# Substitutions in a nanobody against acylphosphatase

The starting design is a 118-residue nanobody, numbered sequentially along its chain, and its target is acylphosphatase. All structures and binding outcomes here are computer predictions, not measurements.

Target sequence: MRAHVIFEGLVQGVFFRANAQRFAQNHGLTGWVRNMPDGRVEAVFEGDEGSVDDAIEWCSNKQPHARVDRSTVDRSEPTGEYGDFSITH

Starting design: QVQLVESGGGLVQAGGSLRLSCAASGSISTFSAMGWYRQAPGKERELVAAINLNIGYIYYADSVKGRFTISRDNAKNTVYLQMNSLKPEDTAVYYCAAEDNRRNEDYWGQGTQVTVSS

The binder surrounds the target's Phe15 with Ala33, Tyr37, Leu47, Ala50 and Ala97, while its Asn52 and Glu99 hydrogen-bond to the backbone of the loop from Gln12 to Phe15. In CDR2, Tyr57 and Tyr59 rest against the target's Leu10, Val14, Pro64 and His65. The binder's Asp106 and Glu44 form salt bridges with the target's Arg17 and Arg22, respectively. This design is the first running best.

## Trial 1

What happens when CDR2 takes Ile55 to Leu and Tyr59 to Val?

Result: The pair ranks worse. Ile55 only grazes the target's Leu10, whereas Tyr59 lies against Pro64 and His65. Valine may be too short to replace that ring, but the variant has no reliable pose to confirm this.

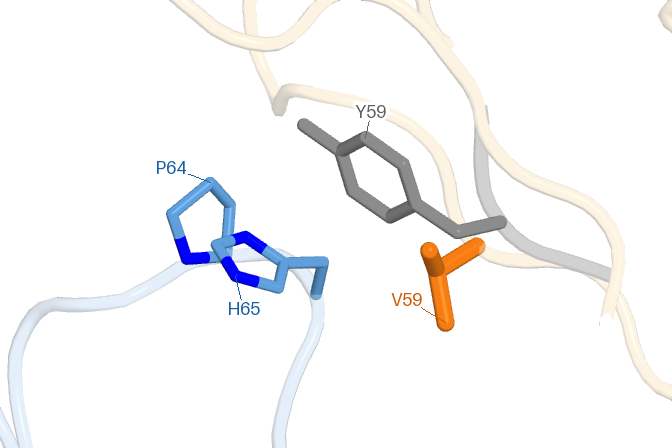
Tyr59 to Val beside Pro64 and His65, with the old side chain gray, the new one orange and target residues blue. In every panel, a dashed line is a polar contact in that particular model; only those that persist from model to model count as bonds in the text.

## Trial 2

How does the binder fare with Ser32 to Tyr in CDR1 and Asp106 to Arg in CDR3?

Result: It ranks far worse. Ser32 just brushes the target's Gly13, while Asp106 pairs with Arg17. No dependable pose emerges, but replacing that salt bridge with like charges is a plausible cause, as is tyrosine's bulk.

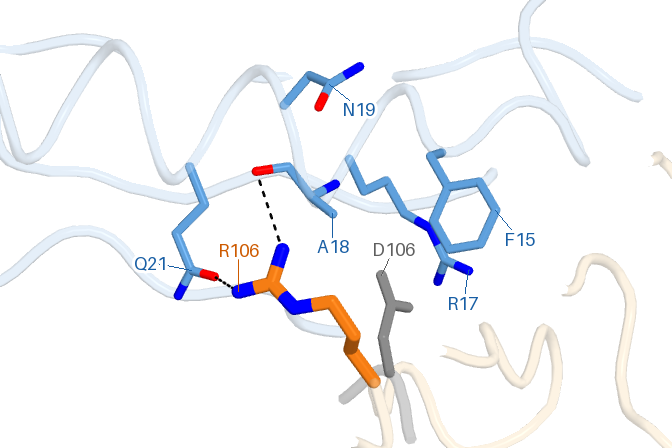
Asp106 to Arg, with the target's Phe15, Arg17, Ala18, Asn19 and Gln21.

## Trial 3

What follows from Asn52 to Tyr and Ile55 to Ser, both in CDR2?

Result: The change is predicted to be harmless, ranking about the same. Tyr52 trades asparagine's contacts with the target's Gln12 backbone and Gly13 for packing against Val14, Phe15 and His65, and Ser55 hydrogen-bonds to His65. Other contacts shift, with the binder's Leu47 leaving Phe15 and His65. Gains and losses seem to cancel, and the running best stays.

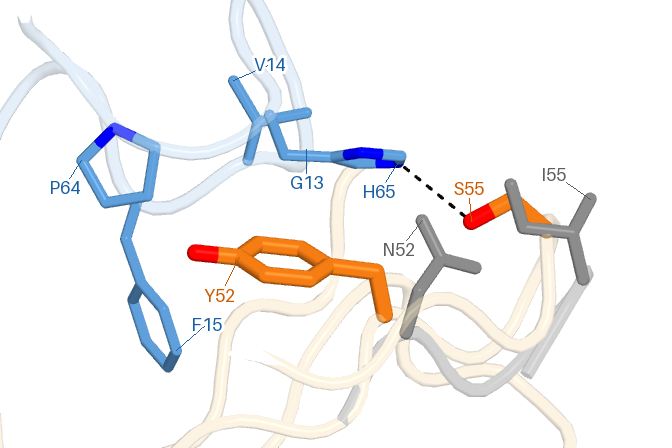
Asn52 to Tyr and Ile55 to Ser near the target's Gly13 to Phe15, Pro64 and His65, with the old binder overlaid on the new pose.

## Trial 4

What is the effect of Met34 to Tyr in CDR1 with Asn52 to His?

Result: Together they are predicted to be very harmful. Met34 hardly reaches the target's Phe15, and Asn52 bonds to the Gln12 backbone. Position 52 has already accepted a ring, so size there is an incomplete explanation. Residue 34 usually points into a nanobody's core, where tyrosine may fit poorly, though the pose is too uncertain to tell.

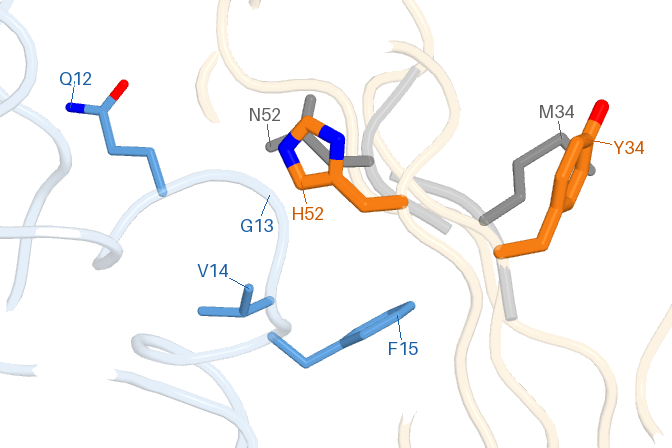
Asn52 to His and Met34 to Tyr by the target's Gln12 to Phe15.

## Trial 5

Where does Ile55 to Trp, with Glu99 to Gly in CDR3, leave the design?

Result: It ranks far worse. Ile55 is peripheral, but Glu99 hydrogen-bonds to the backbone of the target's Gly13, Val14 and Phe15. Glycine has no side chain to do this, which may explain why no convincing pose forms; tryptophan could also contribute.

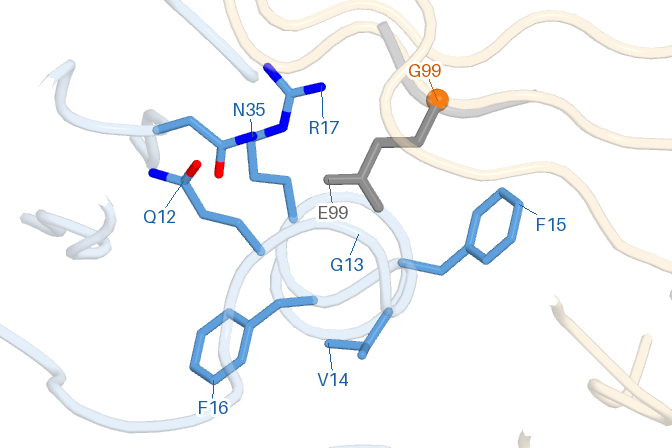
Glu99 to Gly, overlaid on the earlier pose, with the target's Gln12 to Arg17 and Asn35.

## Trial 6

What do Glu99 to Phe and Asn104 to Phe do in CDR3?

Result: They are predicted to be strongly harmful, and the binder cannot be placed reliably. A phenyl ring cannot accept the backbone hydrogen bonds that suit glutamate. Replacing Asn104, which leans on the target's Thr88 and His89, may add to the cost.

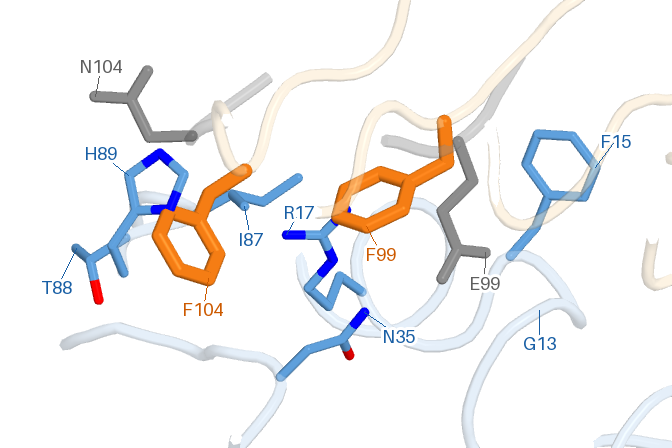
Glu99 to Phe and Asn104 to Phe, overlaid on the earlier pose, near the target's Gly13, Phe15, Arg17 and Ile87 to His89.

## Trial 7

How do Ser32 to Asn and Glu99 to Asn compare with the running best?

Result: The variant ranks far worse, with no settled pose. Asparagine is polar, but shorter than glutamate and uncharged, so it may hold the target's Gly13 to Phe15 backbone poorly. The larger residue at 32, beside Gly13, could share the blame.

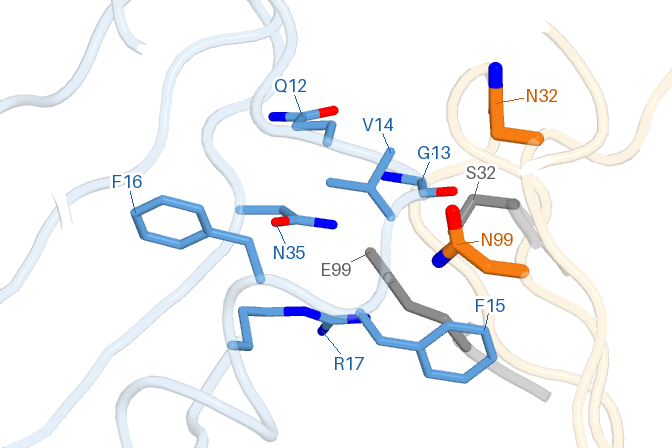
Glu99 to Asn and Ser32 to Asn near the target's Gln12 to Arg17 and Asn35.

## Trial 8

What comes of Ala50 to Val and Ile55 to Met in CDR2?

Result: These substitutions are predicted to be harmless, leaving the ranking about level. Val50 meets the target's Phe15 as alanine does, and Met55 still only skims Leu10. The binder loses Leu47's contact with Phe15 and Asn52's bond to Gln12, apparently at little net cost. Neither substitution is carried forward.

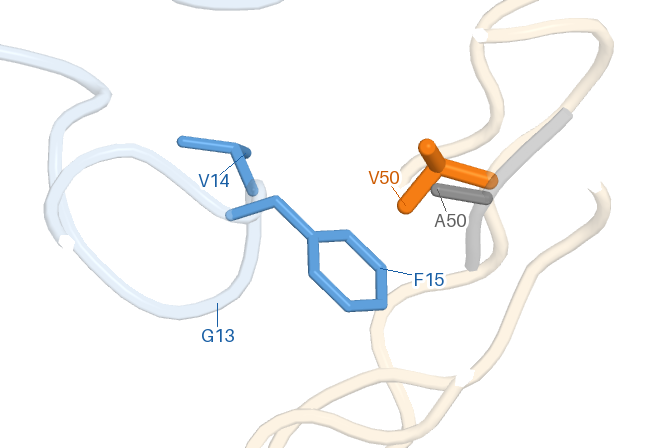
Ala50 to Val beside the target's Gly13, Val14 and Phe15.

## Trial 9

How does CDR3 respond to Ala97 to Tyr and Asn104 to Asp?

Result: The design ranks far worse. Ala97 sits against the target's Phe15, where tyrosine may lack room, and Asp104 adds a charge where asparagine meets Thr88 and His89. Without a trustworthy pose, both remain suspects.

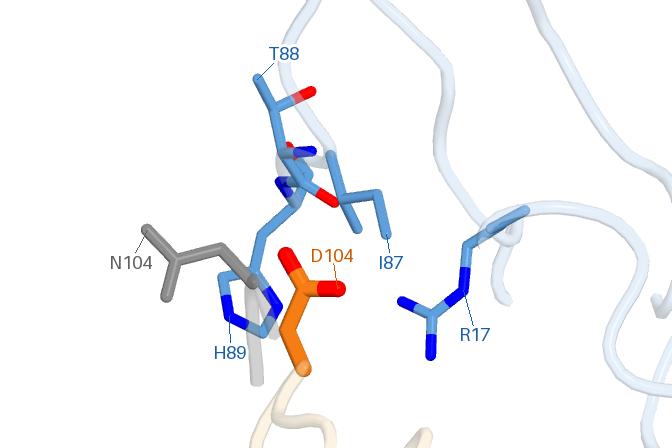
Asn104 to Asp, overlaid on the earlier pose, with the target's Arg17 and Ile87 to His89.

## Trial 10

What is the outcome of Tyr57 to Arg in CDR2 and Asn101 to Ser in CDR3?

Result: The pair is predicted to be helpful and becomes the running best. Arg57 keeps tyrosine's contact with the target's Leu10, gives up Val14 and hydrogen-bonds to the His65 backbone, although it lies near the like-charged Arg67. Ser101 preserves the bond to the target's Asn35.

The binder's Asn104 also gains contacts with Arg17, Arg34 and Asn35, while its Glu44 loses the Arg22 salt bridge and Leu47 leaves Phe15 and His65. The new hydrogen bonds may outweigh those losses.

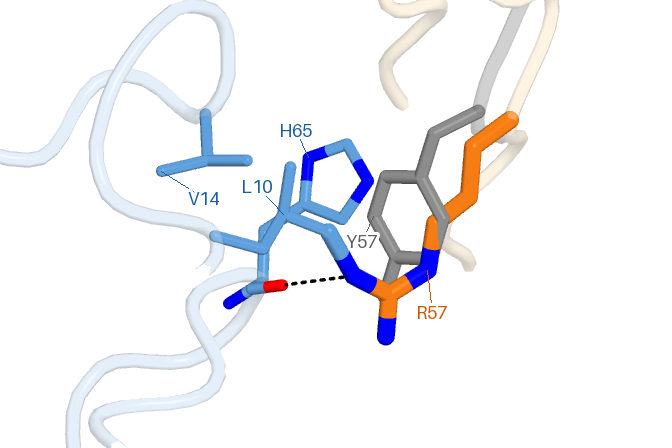
Tyr57 to Arg with the target's Leu10, Val14 and His65.

## Trial 11

What happens with Ser32 to Asn and Ala97 to Pro?

Result: This combination ranks far worse and yields no credible pose. Proline could distort the strand that holds residue 97 against the target's Phe15. Asn32, beside Gly13, also features in trial 7, so it cannot be cleared.

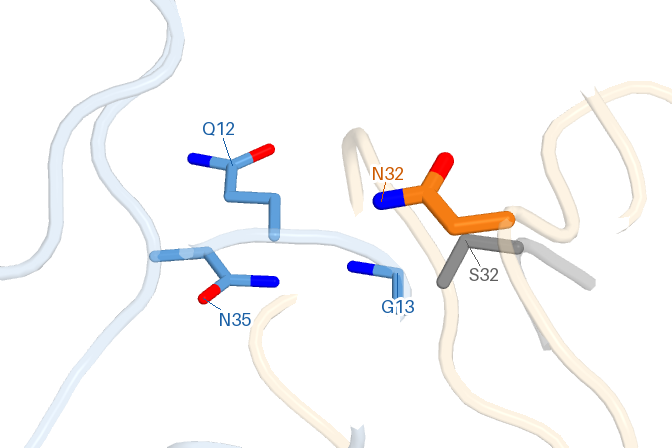
Ser32 to Asn near the target's Gln12, Gly13 and Asn35.

## Trial 12

How do Phe31 to Leu in CDR1 and Arg103 to Lys in CDR3 fare?

Result: They rank better, and both enter the running best. Neither residue at 31 touches the target consistently, and Lys103 keeps the backbone hydrogen bond that Arg103 now makes to the target's His89. The binder's Arg57 is no longer close to the target's Arg67, which may ease repulsion, but the substituted residues' own contacts do not explain the gain.

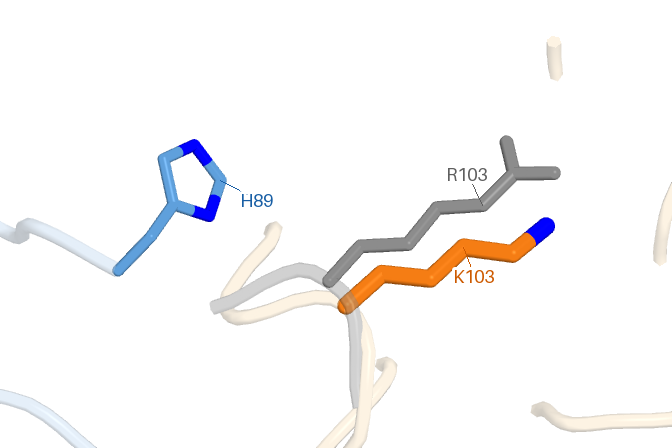
Arg103 to Lys beside the target's His89.

## Trial 13

What follows from Gly35 to Asp in CDR1 and Tyr59 to Trp?

Result: The prediction is that they are very harmful. Gly35 lies at the fringe of the target's Phe15, an awkward place for a charge, and tryptophan may fit Pro64 and His65 less well than tyrosine. The pose is too doubtful to separate these ideas.

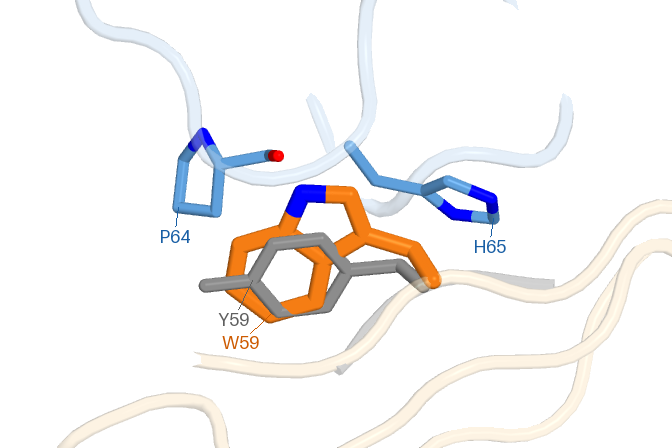
Tyr59 to Trp, overlaid on the earlier pose, with the target's Pro64 and His65.

## Trial 14

What do Ser32 to Gln and Glu99 to Ile do?

Result: The binder ranks far worse and finds no clear pose. Glu99 now forms a salt bridge with the target's Arg17 as well as bonding to the Gly13 and Phe15 backbone. Isoleucine can do neither, a likely cost alongside any crowding by glutamine near Gly13.

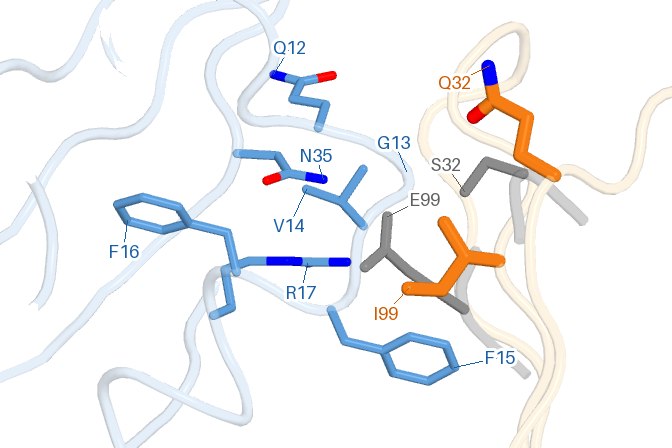
Glu99 to Ile and Ser32 to Gln near the target's Gln12 to Arg17 and Asn35.

## Trial 15

What is the effect of Ser32 to Glu with Ile58 to Leu in CDR2?

Result: The pair is predicted to be harmful. Glu32 only brushes the target's Gln12 and Gly13, and Leu58, like isoleucine, scarcely meets His65. These nearly unchanged contacts leave the decline unexplained.

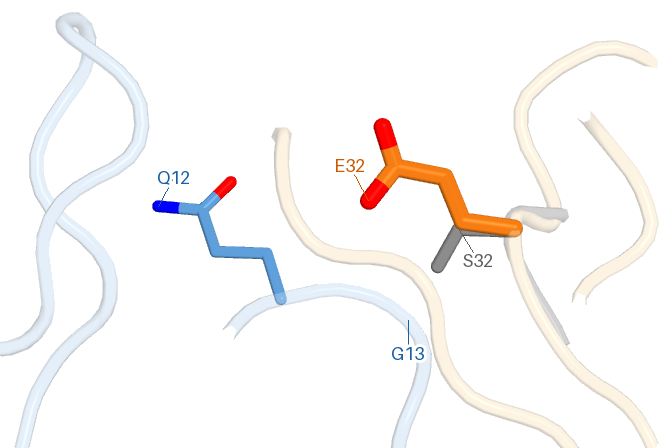
Ser32 to Glu beside the target's Gln12 and Gly13.

## Trial 16

Where do Gly35 to Ala and Asn52 to Asp leave the binder?

Result: It ranks far worse, with an unresolved pose. Asn52 now bonds to the backbone of the target's Gln12 and Gly13, and aspartate lacks its hydrogen-bond donor. Since tyrosine is tolerated there in trial 3, the new charge, or alanine crowding Phe15, may matter more than lost bonds.

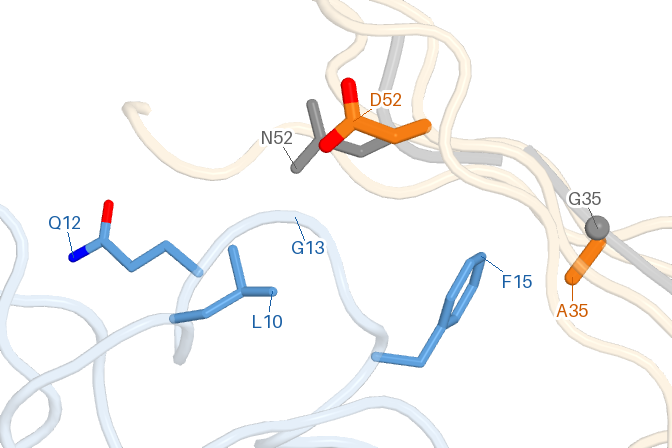
Asn52 to Asp and Gly35 to Ala with the target's Leu10, Gln12, Gly13 and Phe15.

## Trial 17

What comes of Ile28 to Thr in CDR1 and Arg57 to Ser?

Result: The design ranks far better, and both substitutions are kept. Ser57 gives up arginine's packing against the target's Leu10 and His65, along with its backbone bond, but makes its own hydrogen bond to His65. The binder's Lys103 loses its bond to His89. A small, neutral polar group may suit this spot near the target's Arg67, although Thr28, with no lasting target contact before or after, could help indirectly.

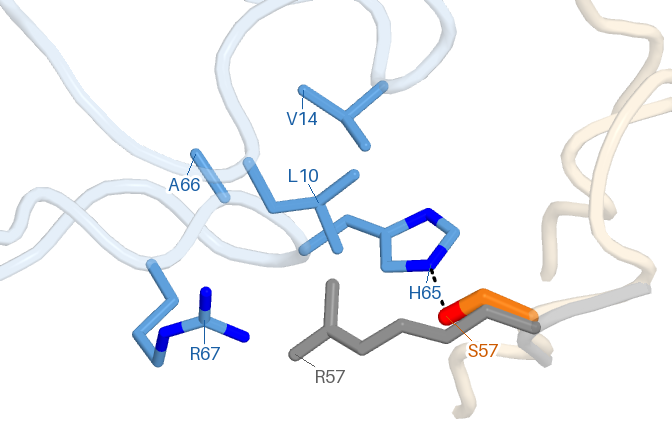
Arg57 to Ser with the target's Leu10, Val14 and His65 to Arg67.

## What this target wants from a binder

The overall best comes from trial 17. It carries Ile28 to Thr, Phe31 to Leu, Tyr57 to Ser, Asn101 to Ser and Arg103 to Lys, and ranks far better than the start, with a confidently predicted interface.

Final design: QVQLVESGGGLVQAGGSLRLSCAASGSTSTLSAMGWYRQAPGKERELVAAINLNIGSIYYADSVKGRFTISRDNAKNTVYLQMNSLKPEDTAVYYCAAEDSRKNEDYWGQGTQVTVSS

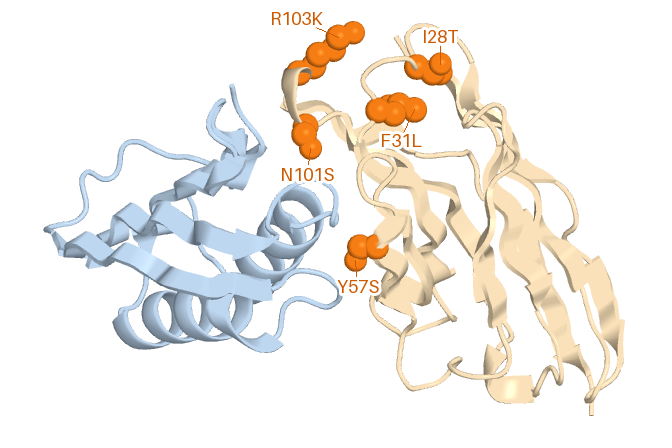
The final complex, with the target pale blue, the binder pale orange and side chains that differ from the start as orange spheres.

Because substitutions come in pairs, preferences at single positions are inferences. The predictions favor enclosing the target's Phe15 with the binder's Tyr37 and small residues at 33, 35, 50 and 97, with valine tolerated at 50. They favor Glu99 for the Gly13 and Phe15 backbone, with Glu99 and Asp106 offering negative charge to Arg17.

Around this center, the favored binder has Asn52 bonding to the same target loop, Tyr59 against Pro64 and His65, and a small hydrogen-bonding residue at 57 for His65. Polar Ser101 and Asn104 engage the target's Asn35. Position 55 can vary, accepting serine or methionine.

The predictions argue against replacing Glu99, reversing the charge at 106, enlarging Ser32 or Gly35, exchanging Tyr59 for valine or tryptophan, and putting tyrosine or proline at 97.